Side-chain substitutions in a minibinder against a bacterial NifB/NifX family protein

The site on this NifB/NifX family molybdenum-iron cluster-binding protein posed a problem of mixed chemistry. A binder had to cover nonpolar patches on a mostly helical surface while accommodating nearby amides, hydroxyls and charges.

Target sequence: MKLCITSTGKEIEANVDTTFGRAPYFFLIDTDTNAIEVVENTAGTQGQGAGIAAAQLVSDKGVDGLLTGYVGPNAFNAFRASGIKLFVGASSQDTVKEALAKFKKGEYNEAPSPSEVPPCEPGRGRGLGRGMGRGRGRCRQD

Starting binder, 73 residues: SDEMDEMLSNGDEYVLRAIARMILNYIKKIIAAGGLGNPEGMKLLRKYINIYYKALRKIEIKKREREAREQHQ

In silico complex, binder last:
């Protein structure tokens, strides 16, 4: 399968970047052949919509699965609707090489239904939408 | 399903257009892998074509809602 891992740098020894939409680099790895392509994430410098723009870029590259820390609700919905498998919870303390090895050992689970995947940044929490009035909690996973 | 409809209803026009493009990318991938040549491939294609048309309907709804708001300004 063609796996995308989000990275802070161009080298396989670079750490995982846990912020999918703004990660500076994507490692595109064929997990059967170990062929590697490193792509600069041009969407990561956008003012708004970086998550959905990055999702389009990943999709245009023919990616079958994404391994990253977390995704926002728009990117999550896009991946779910378009048949790209999503694996969340990769640690920024792992290198891309270590994350790939863990993936091949089955240490990451595919994100299940939307009810189990956090839809927004970890700092926002699931309860932030209560009492905010403007729906800031709408980035919560359903 | 109702879950898919609810999920698509939460996006704005830009997000829904991006999703539609990504669905088309997946449909093309299924065809390139020979999905037209077997029952499982055809089943998968029907599923994602249906999702694609749901996304297009939601885009049209969002467009009409935006146009209605602009007429009242």
């Amino acid at each position: 399968m063609k796996l995308c891992i989000t990275s802070t740098g161009k080298e396989i020894e670079a750490n995982v970047d846990t912020t999918f939409g703004r990660a500076p680099y994507f490692f595109l790895i064929d997990t059967d052949t170990n062929a590697i392509e490193v792509v600069e994430n041009t969407a990561g410098t956008q003012g708004q919509g970086a998550g959905i723009a990055a999702a389009q870029l990943v999709s245009d590259k023919g990616v079958d699965g994404l391994l990253t820390g977390y995704v926002g609700p728009n990117a999550f919905n896009a991946f779910r609707a378009s048949g790209i498998k999503l694996f969340v919870g990769a640690s920024s303390q792992d290198t891309v090489k270590e994350a790939l090895a863990k993936f091949k050992k089955g240490e990451y689970n595919e994100a299940p239904s939307p009810s189990e995947v956090p839809p927004c940044e970890p700092g926002r929490g699931r309860g932030l939408g209560r009492g905010m009035g403007r729906g800031r909690g709408r980035c919560r996973q359903d | 399903s109702d879950e898919m409809d609810e999920m698509l209803s939460n996006g704005d026009e830009y997000v829904l257009r991006a999703i539609a493009r990504m669905i088309l990318n997946y449909i093309k991938k299924i065809i390139a892998a020979g999905g037209l040549g077997n029952p499982e491939g055809m089943k998968l294609l029907r599923k994602y074509i249906n999702i694609y048309y749901k996304a297009l309907r939601k885009i049209e709804i969002k467009k009409r809602e935006r146009e209605a708001r602009e007429q009242h300004q």

All structures and effects on binding were computed, and none was measured. Initially, binder helix 2 ran across the site from target I52 to D64, while helices 1 and 3 flanked it near target N77 to S82. Every substitution was made in the binder and compared with the parent sequence, meaning the best design up to that point.

Trial 1. A18M+Y26D was predicted to be severely damaging and was discarded. In helix 2, A18 had rested against target I52 and Q56, and Y26 against target S82 and G83. The variant could not be placed reliably, so crowding by methionine and the exchange of a ring for a carboxylate both remained possible causes.

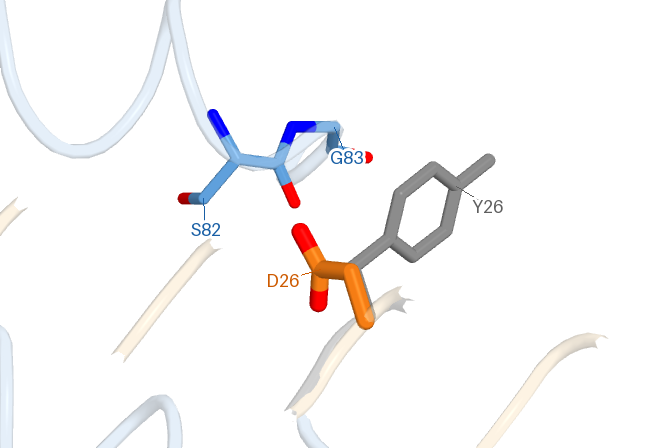
Y26D, overlaid on the earlier complex, is shown beside target S82 and G83, with the old side chain gray, the new one orange and target residues blue. In every panel, a dashed line is a polar contact in that particular model; the text goes by what most predictions agree on, which may be fewer bonds.

Trial 2. G11L gave a predicted gain and entered the parent sequence. The loop glycine had made no lasting contact, whereas leucine grazed target N74 and N77. So light a contact hardly explained the gain, and a less flexible loop may have contributed.

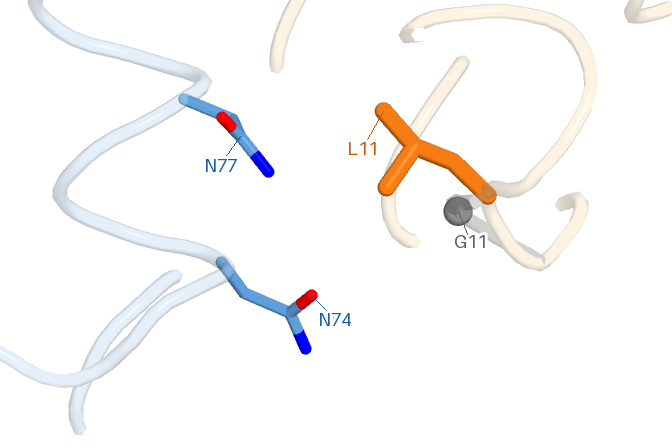
G11L is shown with target N74 and N77.

Trial 3. E6R was predicted to be tolerated, without benefit, and was not kept. Neither side chain engaged the target consistently from this helix 1 position, which probably explained why reversing the charge mattered little.

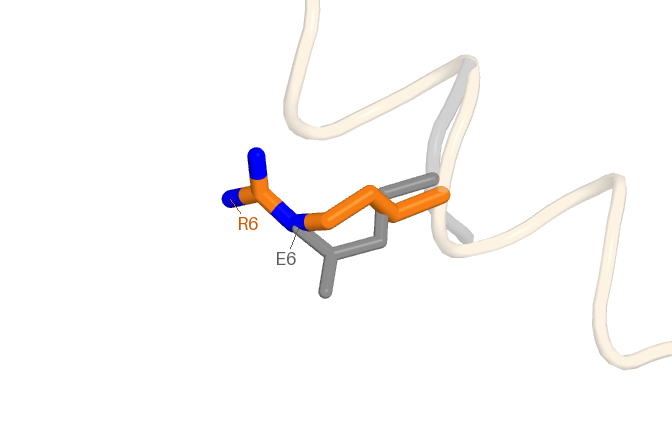
E6R is shown with no target residue close enough to draw.

Trial 4. M22V+K29N produced a large predicted loss and was dropped. From helix 2, M22 had nestled among target A55, Q56, S59, A78, F79 and S82, while K29 had formed a salt bridge with target D64 and hydrogen bonds to the G62 and V63 backbone. No dependable complex emerged. Both replacements were shorter, and either may have fallen short of its partners.

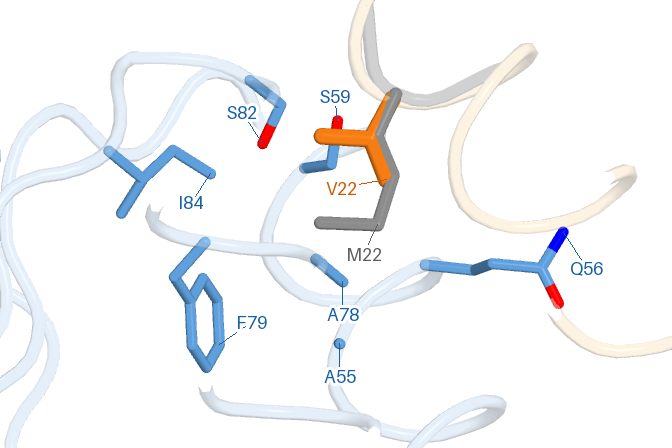
M22V is overlaid on the earlier complex among target A55, Q56, S59, A78, F79, S82 and I84.

Trial 5. V15L+I23V+Y26Q was expected to help, and all three helix 2 substitutions were carried forward. Leucine kept valine's contacts with target I52 and N74. V23 met target A81 and S82, where the parent's isoleucine had met only S82, and Q26 retained S82 but gave up G83. A closer fit at position 23 was plausible, but no substitution was isolated.

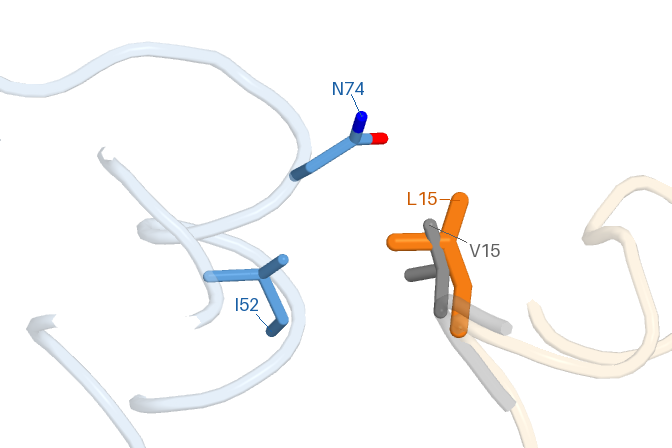
V15L is shown with target I52 and N74.

Trial 6. V23D+K29L was expected to hurt badly and was rejected. The variant had no credible placement on the target. Aspartate put a charge where valine had lain against target A81 and S82, and leucine lacked the amine that had bonded to target D64 and the V63 backbone. Either could have been responsible.

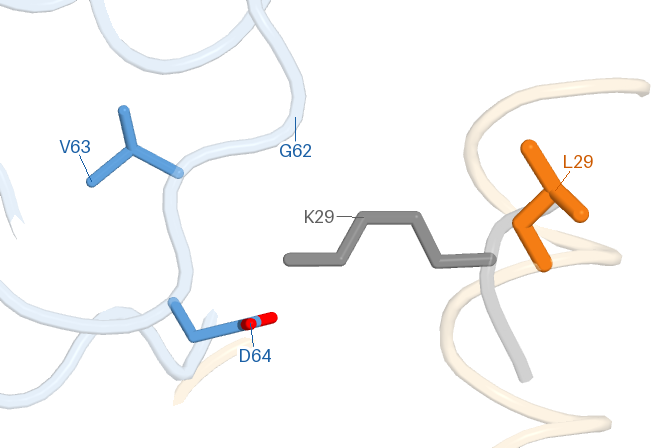
K29L is overlaid on the earlier complex near target G62, V63 and D64.

Trial 7. M7F+L11I+A18V was predicted to be neutral, leaving the parent sequence in place. Each residue kept its predecessor's target partners: N77 for F7 in helix 1, a faint contact with N74 for I11, and I52 and Q56 for V18. These positions appeared to accept some variation in nonpolar shape.

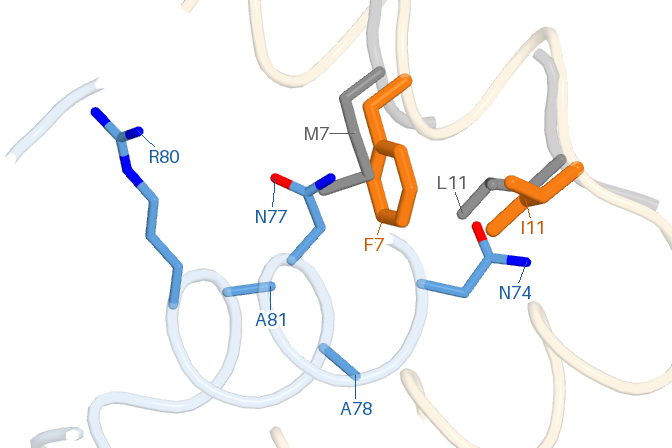
M7F and L11I are shown with target N74, N77, A78, R80 and A81.

Trial 8. Y14N+L15F brought a predicted loss and was not retained. The small, polar N14 lost the contact that tyrosine had made from helix 2 with target I52, while F15 still met target I52 and N74. Binder V23 and K29 also lost packing against target A81 and G62, respectively. Uncovering I52 may have been costly, although the bulk of F15 could not be excluded.

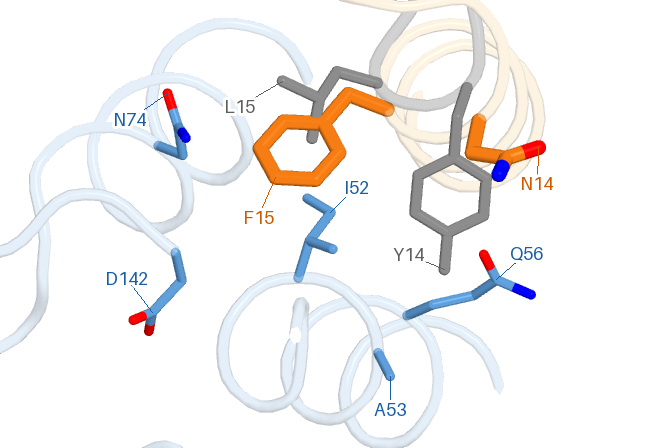
L15F and Y14N are shown with target I52, A53, Q56, N74 and D142.

Trial 9. V23K was predicted to be highly damaging and was discarded. Valine had sat against target A81 and S82, and with lysine the binder's placement became uncertain. As isoleucine and valine had both fitted here, the position probably lacked the room or the access to water that a long, charged side chain needs.

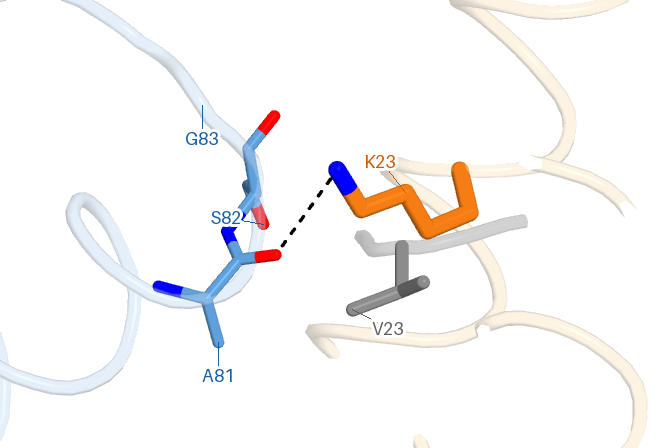
V23K is shown with target A81, S82 and G83.

Trial 10. M4G+R21K+Q26M led to a large predicted loss and was set aside. Binder M4 had touched target A81, R21 had paired with target D60, and Q26 had met target S82, but none of the replacements held a contact. The binder moved, and its M7, A18 and V23 parted from target N77, I52 and A81, respectively. Glycine may have weakened helix 1, and lysine kept the charge without the salt bridge, but their effects were not separable.

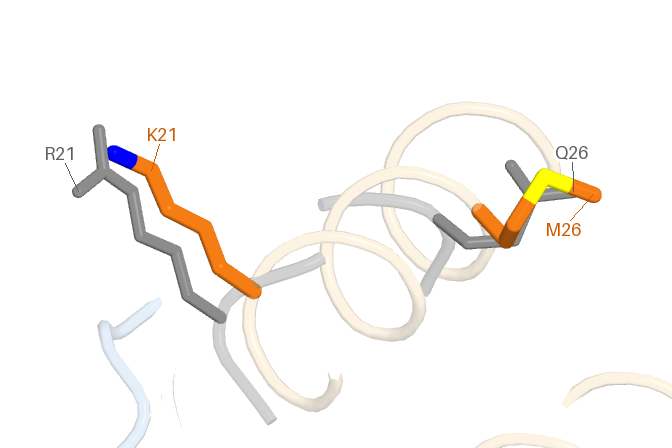
Q26M and R21K are shown with the old binder overlaid on the new arrangement and no target residue close enough to draw.

Trial 11. N25L+Q26E+Y48E was expected to hurt greatly and was dropped. N25 had hydrogen-bonded to target S59 and D60, Q26 had touched target S82, and Y48 in helix 3 had covered target S82 and G83. No reliable complex was obtained. The new carboxylates may have been poorly suited to a region near target D64 and exposed backbone carbonyls.

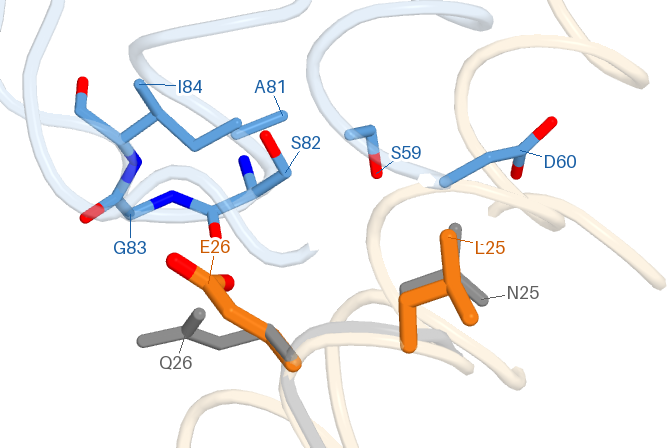
N25L and Q26E are overlaid on the earlier complex near target S59, D60, A81, S82, G83 and I84.

Trial 12. M7A+R21G+N25I was predicted to be damaging and was not kept. A7 only brushed target N77, glycine removed the salt bridge to target D60, and I25 lay against target S59 and D60 without asparagine's hydrogen bonds. New contacts from binder M4 to target R80 and binder K29 to the target G62 backbone apparently did not compensate. Glycine may also have loosened helix 2.

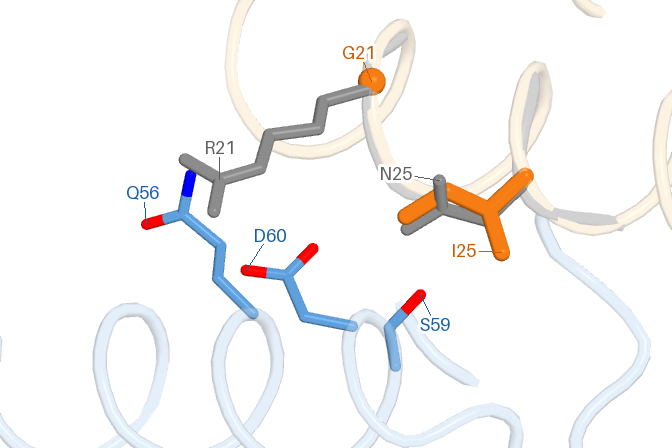
N25I and R21G are shown with target Q56, S59 and D60.

Trial 13. L15V+Q26R was predicted to be advantageous and became the parent sequence. The restored V15 still met target I52 and N74. R26 kept glutamine's contact with target S82, and added a salt bridge to target D64 and hydrogen bonds to the S82 and G83 backbone. Binder K29 exchanged its target V63 hydrogen bond and G62 packing for a hydrogen bond to the G62 backbone. Arginine's long reach and donor groups offered a likely explanation, though it was not tested alone.

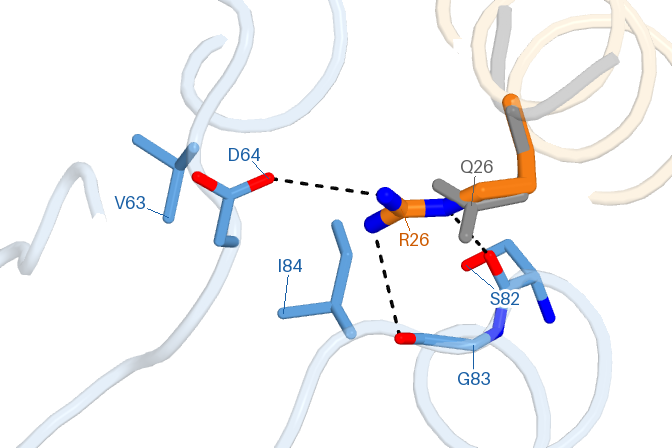
Q26R is shown with target V63, D64, S82, G83 and I84.

Trial 14. Y14F made no appreciable predicted difference, so tyrosine stayed. Both rings lay against target I52, suggesting that the hydroxyl contributed little.

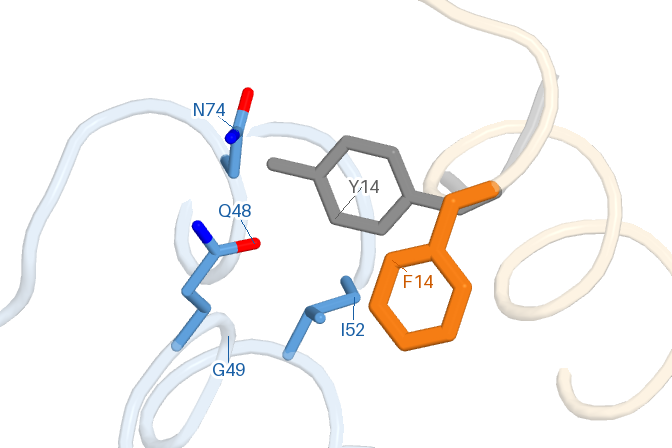
Y14F is shown with target Q48, G49, I52 and N74.

Trial 15. M22T caused a large predicted loss and was rejected. Threonine reached target S59 and S82, but not A55, Q56, A78 or F79. Binder R26 lost its hydrogen bond to target G83, although binder I19 and N25 gained packing against target N77 and S59, respectively. Like valine earlier, this short, branched residue probably could not fill the space that methionine occupied.

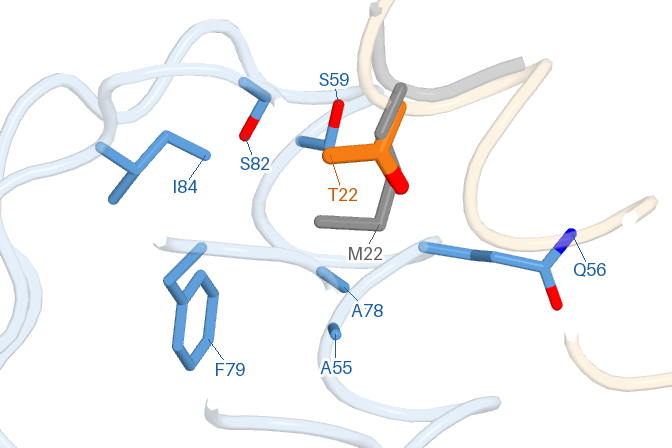
M22T is shown with target A55, Q56, S59, A78, F79, S82 and I84.

Trial 16. N25T was predicted to be tolerated, with no gain, and was not adopted. Threonine only skimmed target S59 and D60, so asparagine's hydrogen bonds to them appeared dispensable.

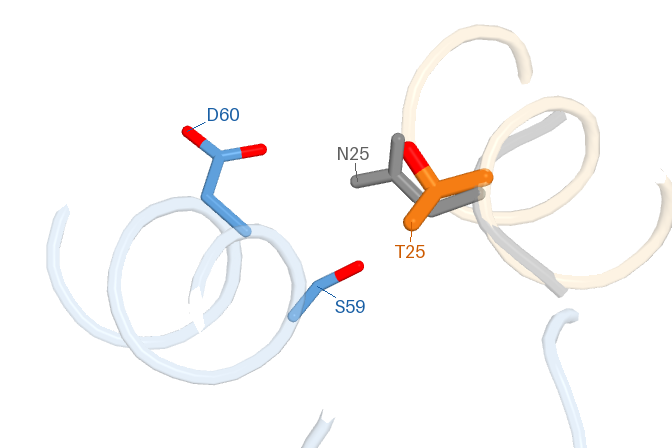
N25T is shown with target S59 and D60.

The best design came from trial 13 and differed from the start by G11L+I23V+Y26R. It was predicted to bind far better, with a confidently modelled interface.

Final binder: SDEMDEMLSNLDEYVLRAIARMVLNRIKKIIAAGGLGNPEGMKLLRKYINIYYKALRKIEIKKREREAREQHQ

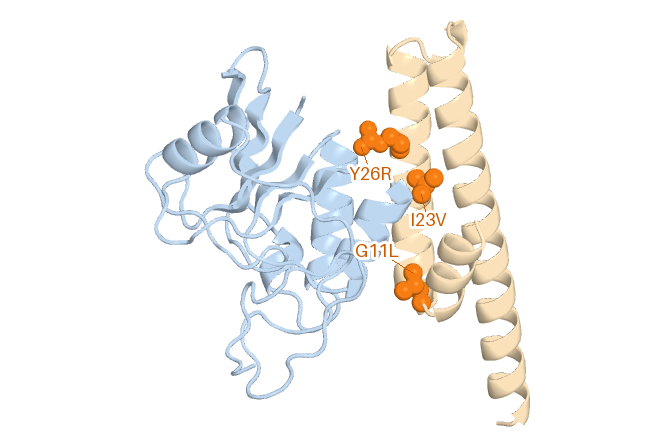
The final complex is shown with the target pale blue, the binder pale orange and side chains that differ from the start as orange spheres.

Overall, the predictions favored a nonpolar center on helix 2 with basic residues along its edge. The clearest preferences were for methionine at binder position 22, reaching between the target helices to A55 and F79, and a compact aliphatic residue at 23, against target A81 and S82. Leucine was favored over glycine at binder position 11. The better designs also covered target I52 with an aromatic ring at 14 and aliphatic residues at 15 and 18, and kept binder Y48 over target S82 and G83.

On evidence from combined substitutions, the predictions favored binder R21 opposite target D60, and binder R26 and K29 opposite target D64 and nearby backbone carbonyls. Binder positions 6 and 25 allowed some latitude. The changes to avoid were short, branched residues at 22 and charge at 23 and, less certainly, acidic residues at 26 or 48, glycine in the contacting helices and removal of the basic side chains.